The target was Ferrous iron transport protein A from Bifidobacterium.

Target sequence: MSNQKFRSTPGRAPAGQTPDGKPLTVRDCPLHVDATITGIRLDPQHRFRMLELGLRVGTTIRVTQRSNAGGRVVARGPERIALDGQTAASILLNLK

Starting nanobody sequence: EVQLVESGGGLVQAGGSLRLSCVASGITNSIYVLAWYRQPPGNERDWVATIVREDTAYADSVKGRFTVSRDNAKNTLYLQMNSLEPEDTATYYCWDHFNDIWGQGTLVTVSS

Modelled complex:
């Protein structure tokens, strides 16, 4: 499939990528804005844990806090879910 | 090296308006996600507003009064502040999310 060929243009980066072309994850997500889960790169056991927490492809979340070691707190509606840094780096997002 | 420079701060009476600018200099993708924060005297830095792609978000305390916008051709982020209140007195900072770079700040003082 075609490779990324963008020159960085302010405000025009693809919704699912960082400015340097890497996949956007919960770890990299801007604070306080909505994002939609597009993939979960975890083994089946951890993936089931995410599903139990209501985090699945198509879920809209908002990262509300950063914590130590790359951790993030995500909001899903009224719920707040703390994710460690490895988990946060494994959940792919699109920005709105 | 990327630098962010805020300007437009000053003294304004309550009910007044002020527009802040944040200019990014250097070679940068950095204005992809930009935010305004403010630090009231003697307090911690509080989030004010963020612009990402075509989306904006605001702290509840400023919704309806402040508007963030961007001019990509000038690498400039703006914060239009209307109906200013004394509680808006703070040093206002621009922040580049992906580069983790802050500007030096511009002081806004709102007198009653």
């Amino acid at each position: 499939m075609s490779n990324q060929k963008f020159r960085s243009t302010p405000g025009r980066a693809p919704a699912g990528q960082t400015p340097d072309g890497k996949p956007l994850t919960v770890r990299d997500c801007p604070l306080h804005v909505d994002a939609t889960i597009t993939g979960i790169r975890l083994d089946p056991q951890h993936r089931f844990r995410m599903l139990e927490l209501g985090l699945r492809v198509g879920t809209t979340i908002r990262v509300t806090q950063r914590s130590n070691a790359g951790g993030r707190v995500v909001a899903r509606g009224p719920e707040r879910i703390a994710l460690d840094g490895q988990t946060a780096a494994s959940i792919l997002l699109n920005l709105k | 090296e990327v630098q962010l420079v805020e300007s437009g701060g000053g003294l304004v009476q309550a009910g007044g308006s002020l527009r802040l600018s944040c200019v990014a200099s250097g070679i940068t993708n950095s204005i992809y996600v930009l935010a305004w924060y403010r630090q009231p005297p003697g307090n911690e830095r509080d989030w004010v507003a963020t612009i990402v792609r075509e989306d904006t978000a605001y702290a509840d305390s400023v919704k309806g009064r402040f508007t963030v916008s961007r001019d990509n051709a000038k690498n400039t982020l703006y914060l239009q502040m209307n109906s200013l209140e004394p509680e808006d007195t703070a040093t206002y900072y621009c922040w580049d999310h992906f580069n983790d770079i802050w500007g030096q700040g511009t002081l806004v003082t709102v007198s009653s």

All structures and binding effects described here were computed rather than measured.

## Mutant 1: D55Q

With D55Q, predicted binding to the target improved. In the binder's CDR2, Asp55 had only grazed target Lys96. Gln55 rested against both Lys96 and target Asp34, and hydrogen-bonded to the Asp34 backbone. A longer, neutral amide probably suited this acidic neighbour better than a carboxylate did. Although binder Arg53 lost its hydrogen bond to the Lys96 backbone, this mutant became the working design.

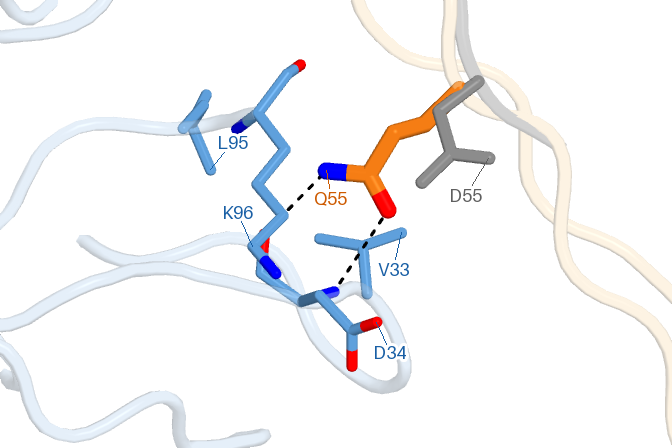
D55Q beside target Asp34 and Lys96, with the old side chain in gray, the new one in orange and target residues in blue. The close-ups each come from a single predicted structure, whose polar contacts are dashed; the description keeps to bonds found in a majority of the models.

## Mutant 2: F98W

The F98W mutant's predicted affinity was maintained. Phe98 in CDR3 lay against target Thr18, Pro19 and Asp28, and tryptophan kept all three while reaching target Leu24. Elsewhere, the salt bridge from binder Glu54 to target Arg12 disappeared. The patch seemed to accept either aromatic ring, and the working design kept Phe98.

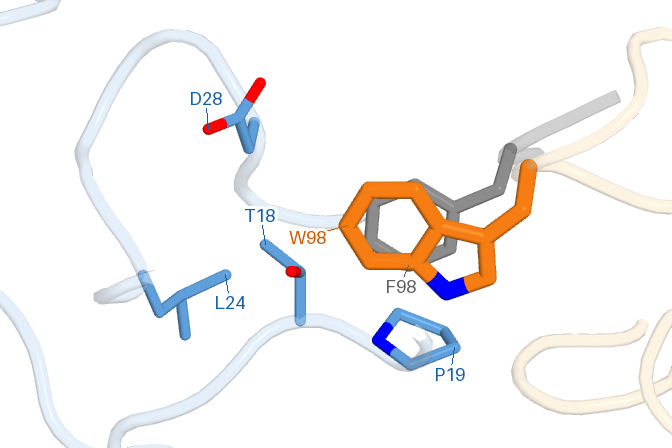
F98W with target Thr18, Pro19, Leu24 and Asp28.

## Mutant 3: R53F

R53F appeared to hurt modelled binding severely. Arg53 in CDR2 had hydrogen-bonded to the backbone of target Ala13 and leaned on target Ala15 and Leu95. Phenylalanine kept the latter two contacts and met target Arg12, but its ring could not donate a hydrogen bond. The binder also shifted, and its Tyr32 left Leu95, suggesting that arginine helped set the binding orientation. The substitution was dropped.

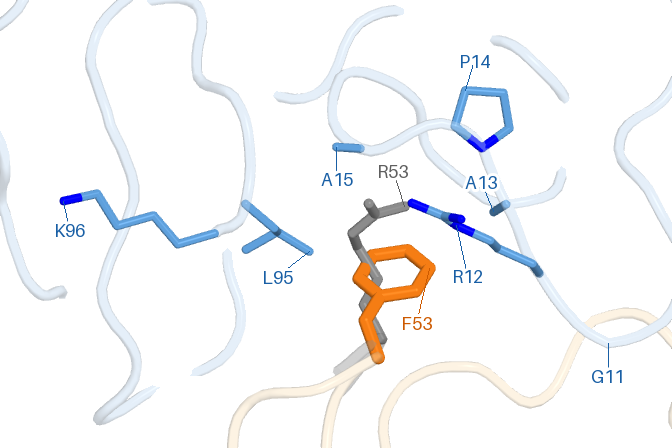
R53F with target Arg12, Ala13, Ala15 and Leu95.

## Mutant 4: I31V

Predicted binding after I31V was on par with that of the working design. Ile31 in CDR1 had shared a backbone-to-backbone hydrogen bond with target Gly11, whereas the shorter valine made no lasting contact. Binder Tyr32 again lost touch with target Leu95. Neither interaction seemed essential, and Ile31 stayed.

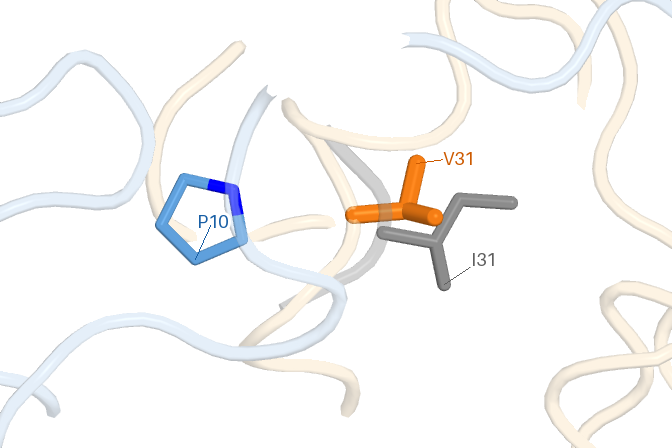
I31V near target Pro10.

## Mutant 5: Y32N and R53Q

When it came to Y32N with R53Q, computed binding got worse. Tyr32 in CDR1 had covered target Gly11, Ala13, Pro19 and Leu95, a surface that the small, polar asparagine only skimmed. Binder Gln53 preserved the hydrogen bond to the Ala13 backbone but gave up arginine's contacts with target Ala15 and Leu95. Reduced packing at either position could have caused the decline, and neither substitution was kept.

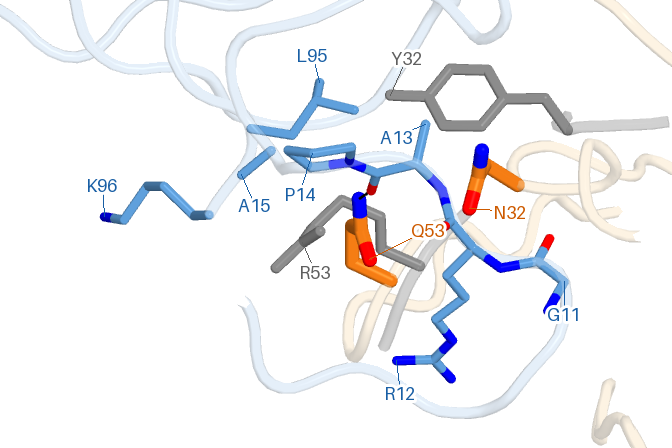
Y32N and R53Q with target Gly11, Ala13, Ala15 and Leu95.

## Mutant 6: Y32L

The Y32L mutant's expected affinity was essentially unchanged. Of tyrosine's partners on the target, leucine retained only Pro19. Binder Glu54 also lost its salt bridge to target Arg12, and binder Trp95 and His97 parted from target Arg66. A hydrophobic contact with Pro19 may have been enough at position 32, but the working design retained tyrosine.

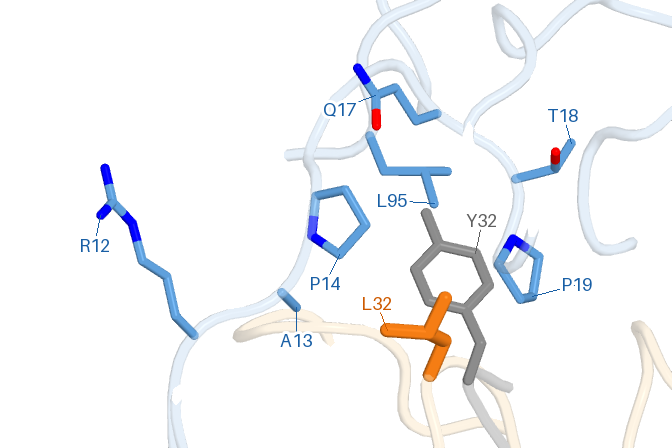
Y32L with target Ala13, Pro19 and Leu95.

## Mutant 7: N29T

N29T seemed not to matter for predicted binding. Asn29 in CDR1 had merely brushed target Ser8, and threonine found no stable partner, as might be expected at the rim of an interface. Binder Phe98 picked up target Pro30 without evident benefit. The working design was unchanged.

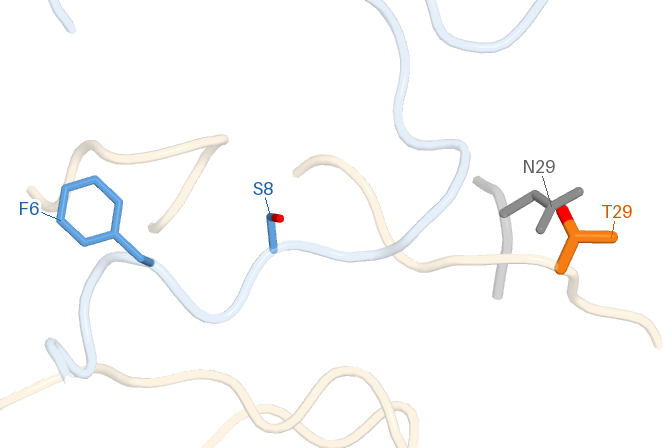
N29T near target Phe6 and Ser8.

## Mutant 8: V52L and H97Y

Modelled binding after V52L and H97Y was far worse than that of the working design. Val52 in CDR2 had touched target Val33. His97 in CDR3 had sat against target Pro30 while hydrogen-bonding to target Arg66 and the backbone of target Asp28. The mutant could not be placed reliably on the target, so its contacts were unknown. Either larger side chain might have crowded the interface, and both were discarded.

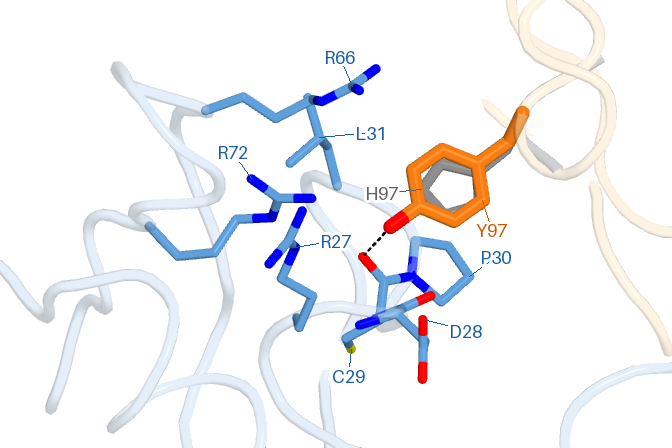
H97Y with target Asp28, Pro30 and Arg66.

## Mutant 9: H97R

With H97R, predicted binding fell sharply. Again no dependable binding geometry emerged, but this time the loss could be traced to position 97 alone. Histidine's compact polar ring plausibly fitted between target Asp28 and Pro30, whereas a long, positive arginine may have fitted poorly and been repelled by target Arg66. His97 stayed.

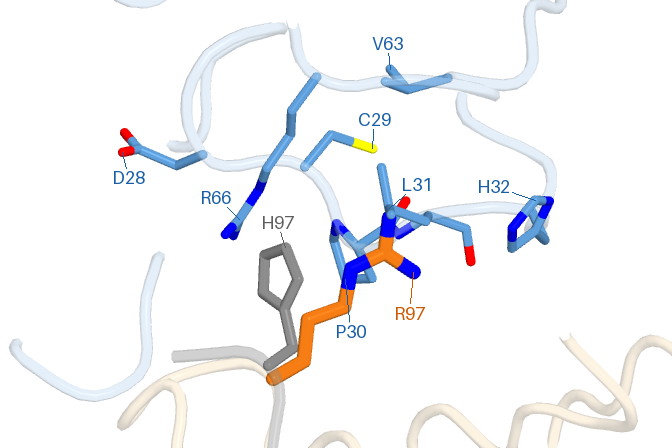
H97R laid onto the earlier design's pose, with target Asp28, Pro30 and Arg66.

## Mutant 10: N29M and T50V

The computed affinity of the mutant carrying N29M and T50V decreased greatly. Binder Asn29 had scarcely reached target Ser8, while Thr50 in CDR2 had rested on target Val33. Valine resembles threonine in shape but lacks its hydroxyl, and methionine added a long nonpolar chain at the rim. With no trustworthy placement of the mutant, the contacts did not explain the loss. The pair was rejected.

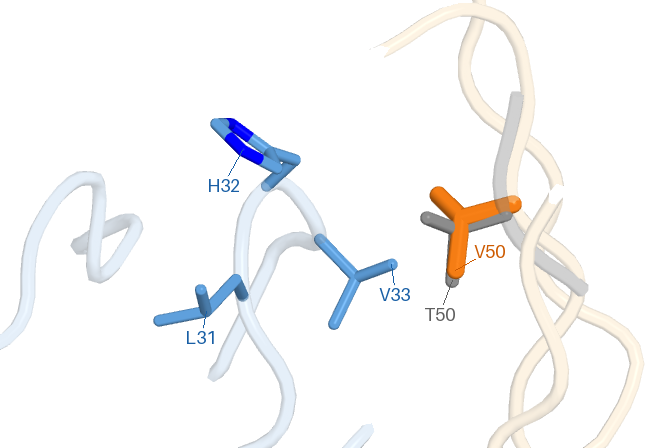
T50V laid onto the earlier design's pose, with target Leu31, His32 and Val33.

## Mutant 11: N29S and A57T

N29S with A57T appeared to help predicted binding. Ala57 in CDR2 had made only glancing contact with target His32 and Val33. Threonine, which offers both a hydroxyl and a methyl group, hydrogen-bonded to the His32 backbone and settled against Val33. Binder Ser29 had no steady partner, so Thr57 was the likelier contributor, although it was never tested alone. Both substitutions entered the working design.

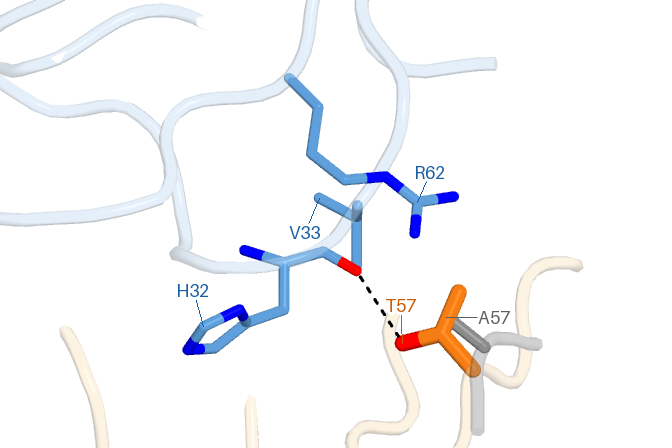
A57T with target His32, Val33 and Arg62.

## Mutant 12: F98W

Expected binding after F98W was level with that of the updated working design. Tryptophan kept target Thr18, Pro19 and Asp28 but lacked the contact that phenylalanine now made with target Pro30. The larger ring had thus offered no advantage in either background, and Phe98 remained.

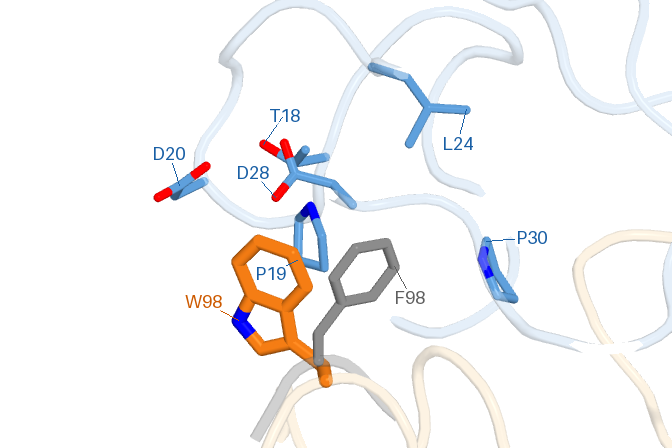
F98W with target Thr18, Pro19, Asp28 and Pro30.

## Mutant 13: V52L and R53D

For V52L with R53D, modelled binding got worse. In the working design, Arg53 sat close to the like charge of target Arg12, but it hydrogen-bonded to the backbones of target Ala13 and Lys96 and lay along Ala13, Ala15 and Leu95. Aspartate traded all of this for contact and a salt bridge with Arg12. Binder Leu52 added target Leu95, while binder Thr50 and Thr57 came away from target Val33. The favorable charge pair apparently could not repay these losses, and neither substitution was adopted.

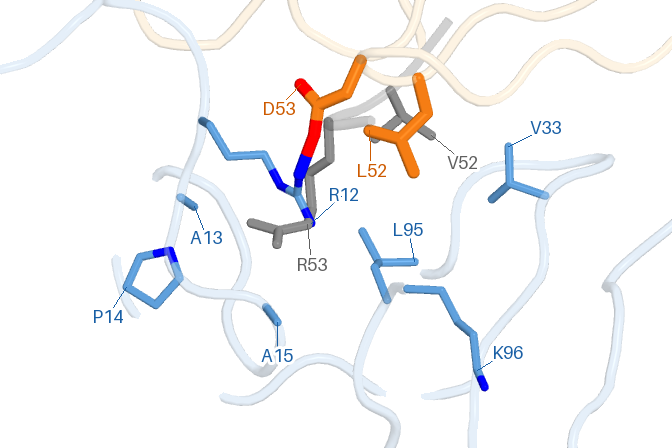
V52L and R53D with target Arg12, Ala13, Val33 and Leu95.

## Mutant 14: E54S and Q55F

The predicted affinity of the mutant combining E54S and Q55F dropped steeply, and its position on the target was uncertain. In CDR2, serine removed the charge that had paired with target Arg12, and phenylalanine removed the amide that had bonded to the backbone of target Asp34. Either loss could have mattered, and this mutant alone could not separate them. The working design stayed as it was.

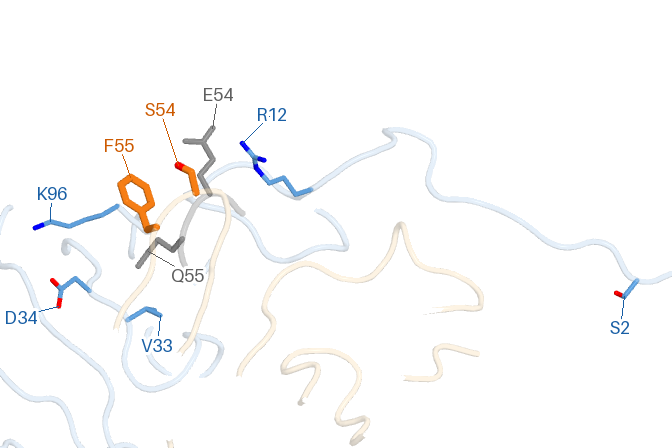
E54S and Q55F with target Arg12, Asp34 and Lys96.

## Mutant 15: V52S and R53L

V52S with R53L seemed to hurt computed binding. Binder Ser52 hardly reached target Val33, where valine had made a nonpolar contact. Binder Leu53 touched only target Ala13 and formed none of arginine's hydrogen bonds. A new bond from binder Gln55 to the backbone of target Lys96 was evidently too little compensation, and the pair was set aside.

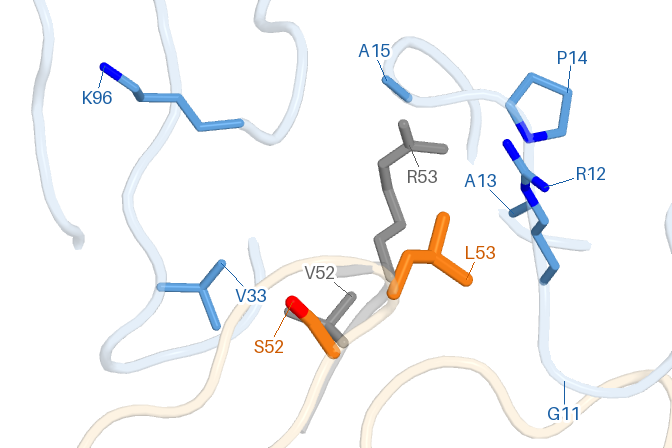
V52S and R53L with target Ala13, Ala15, Val33 and Lys96.

## Mutant 16: V33A

Predicted binding after V33A was better than that of the working design. The binder's own Val33, in CDR1, had rested on target Pro30, and alanine did the same. Binder Val52 now reached Pro30 too, and binder His97 gained target Cys29 while losing its hydrogen bond to target Arg66. The smaller side chain may have let its neighbours close in around the proline. V33A was carried forward.

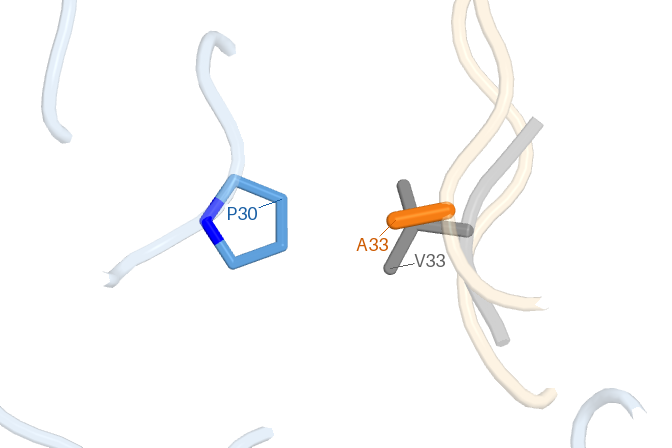
V33A beside target Pro30.

## Mutant 17: E54S and D100S

With E54S and D100S, modelled binding got better. Binder Glu54 had formed a salt bridge with target Arg12, and Asp100 in CDR3 another with target Arg66. Both bridges vanished: Ser54 only brushed target Lys96, and Ser100 had no persistent contact. Binder Trp95 also left Arg66, so the contacts did not explain the gain. The result did suggest that Q55F had been the more damaging substitution in mutant 14. Both serines joined the working design.

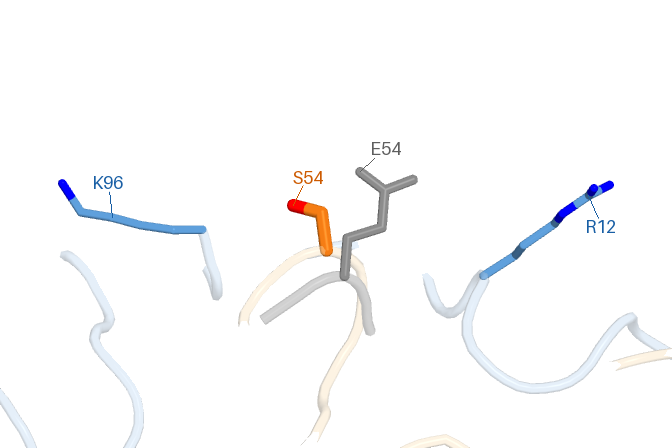
E54S with target Arg12 and Lys96.

## The resulting design

The best design combined N29S, V33A, E54S, D55Q, A57T and D100S. It was predicted to bind far better than the starting nanobody, with a confidently modelled interface.

Final sequence: EVQLVESGGGLVQAGGSLRLSCVASGITSSIYALAWYRQPPGNERDWVATIVRSQTTYADSVKGRFTVSRDNAKNTLYLQMNSLEPEDTATYYCWDHFNSIWGQGTLVTVSS

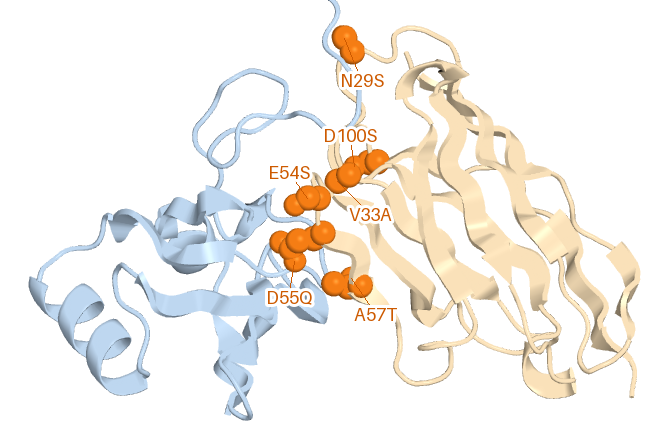
The whole final complex, with the target in pale blue, the binder in pale orange and the side chains that differ from the start as orange spheres.

## What the predictions favored

The predictions favored a binder whose polar side chains reached the target's backbone: Arg53 to target Ala13 and Lys96, Gln55 to target Asp34, Thr57 to target His32, and His97 to target Asp28. Each of these also packed against the target, combining a hydrogen bond with a close fit.

Around them, the preferred binder placed a small Ala33 on target Pro30, compact Thr50 and Val52 on target Val33, and framework Trp47 on target His32. Near target Pro19 there was more freedom, with tyrosine or leucine accepted at binder position 32 and phenylalanine or tryptophan at 98. Small, neutral serines served at binder positions 29, 54 and 100, and salt bridges to target Arg12 and Arg66 appeared dispensable.

The clearest thing to avoid was replacing binder Arg53 or His97, since every mutant that did so had weaker predicted binding. The predictions also disfavored phenylalanine at 55, leucine or serine at 52, and N29M with T50V, although these were seen only in double mutants.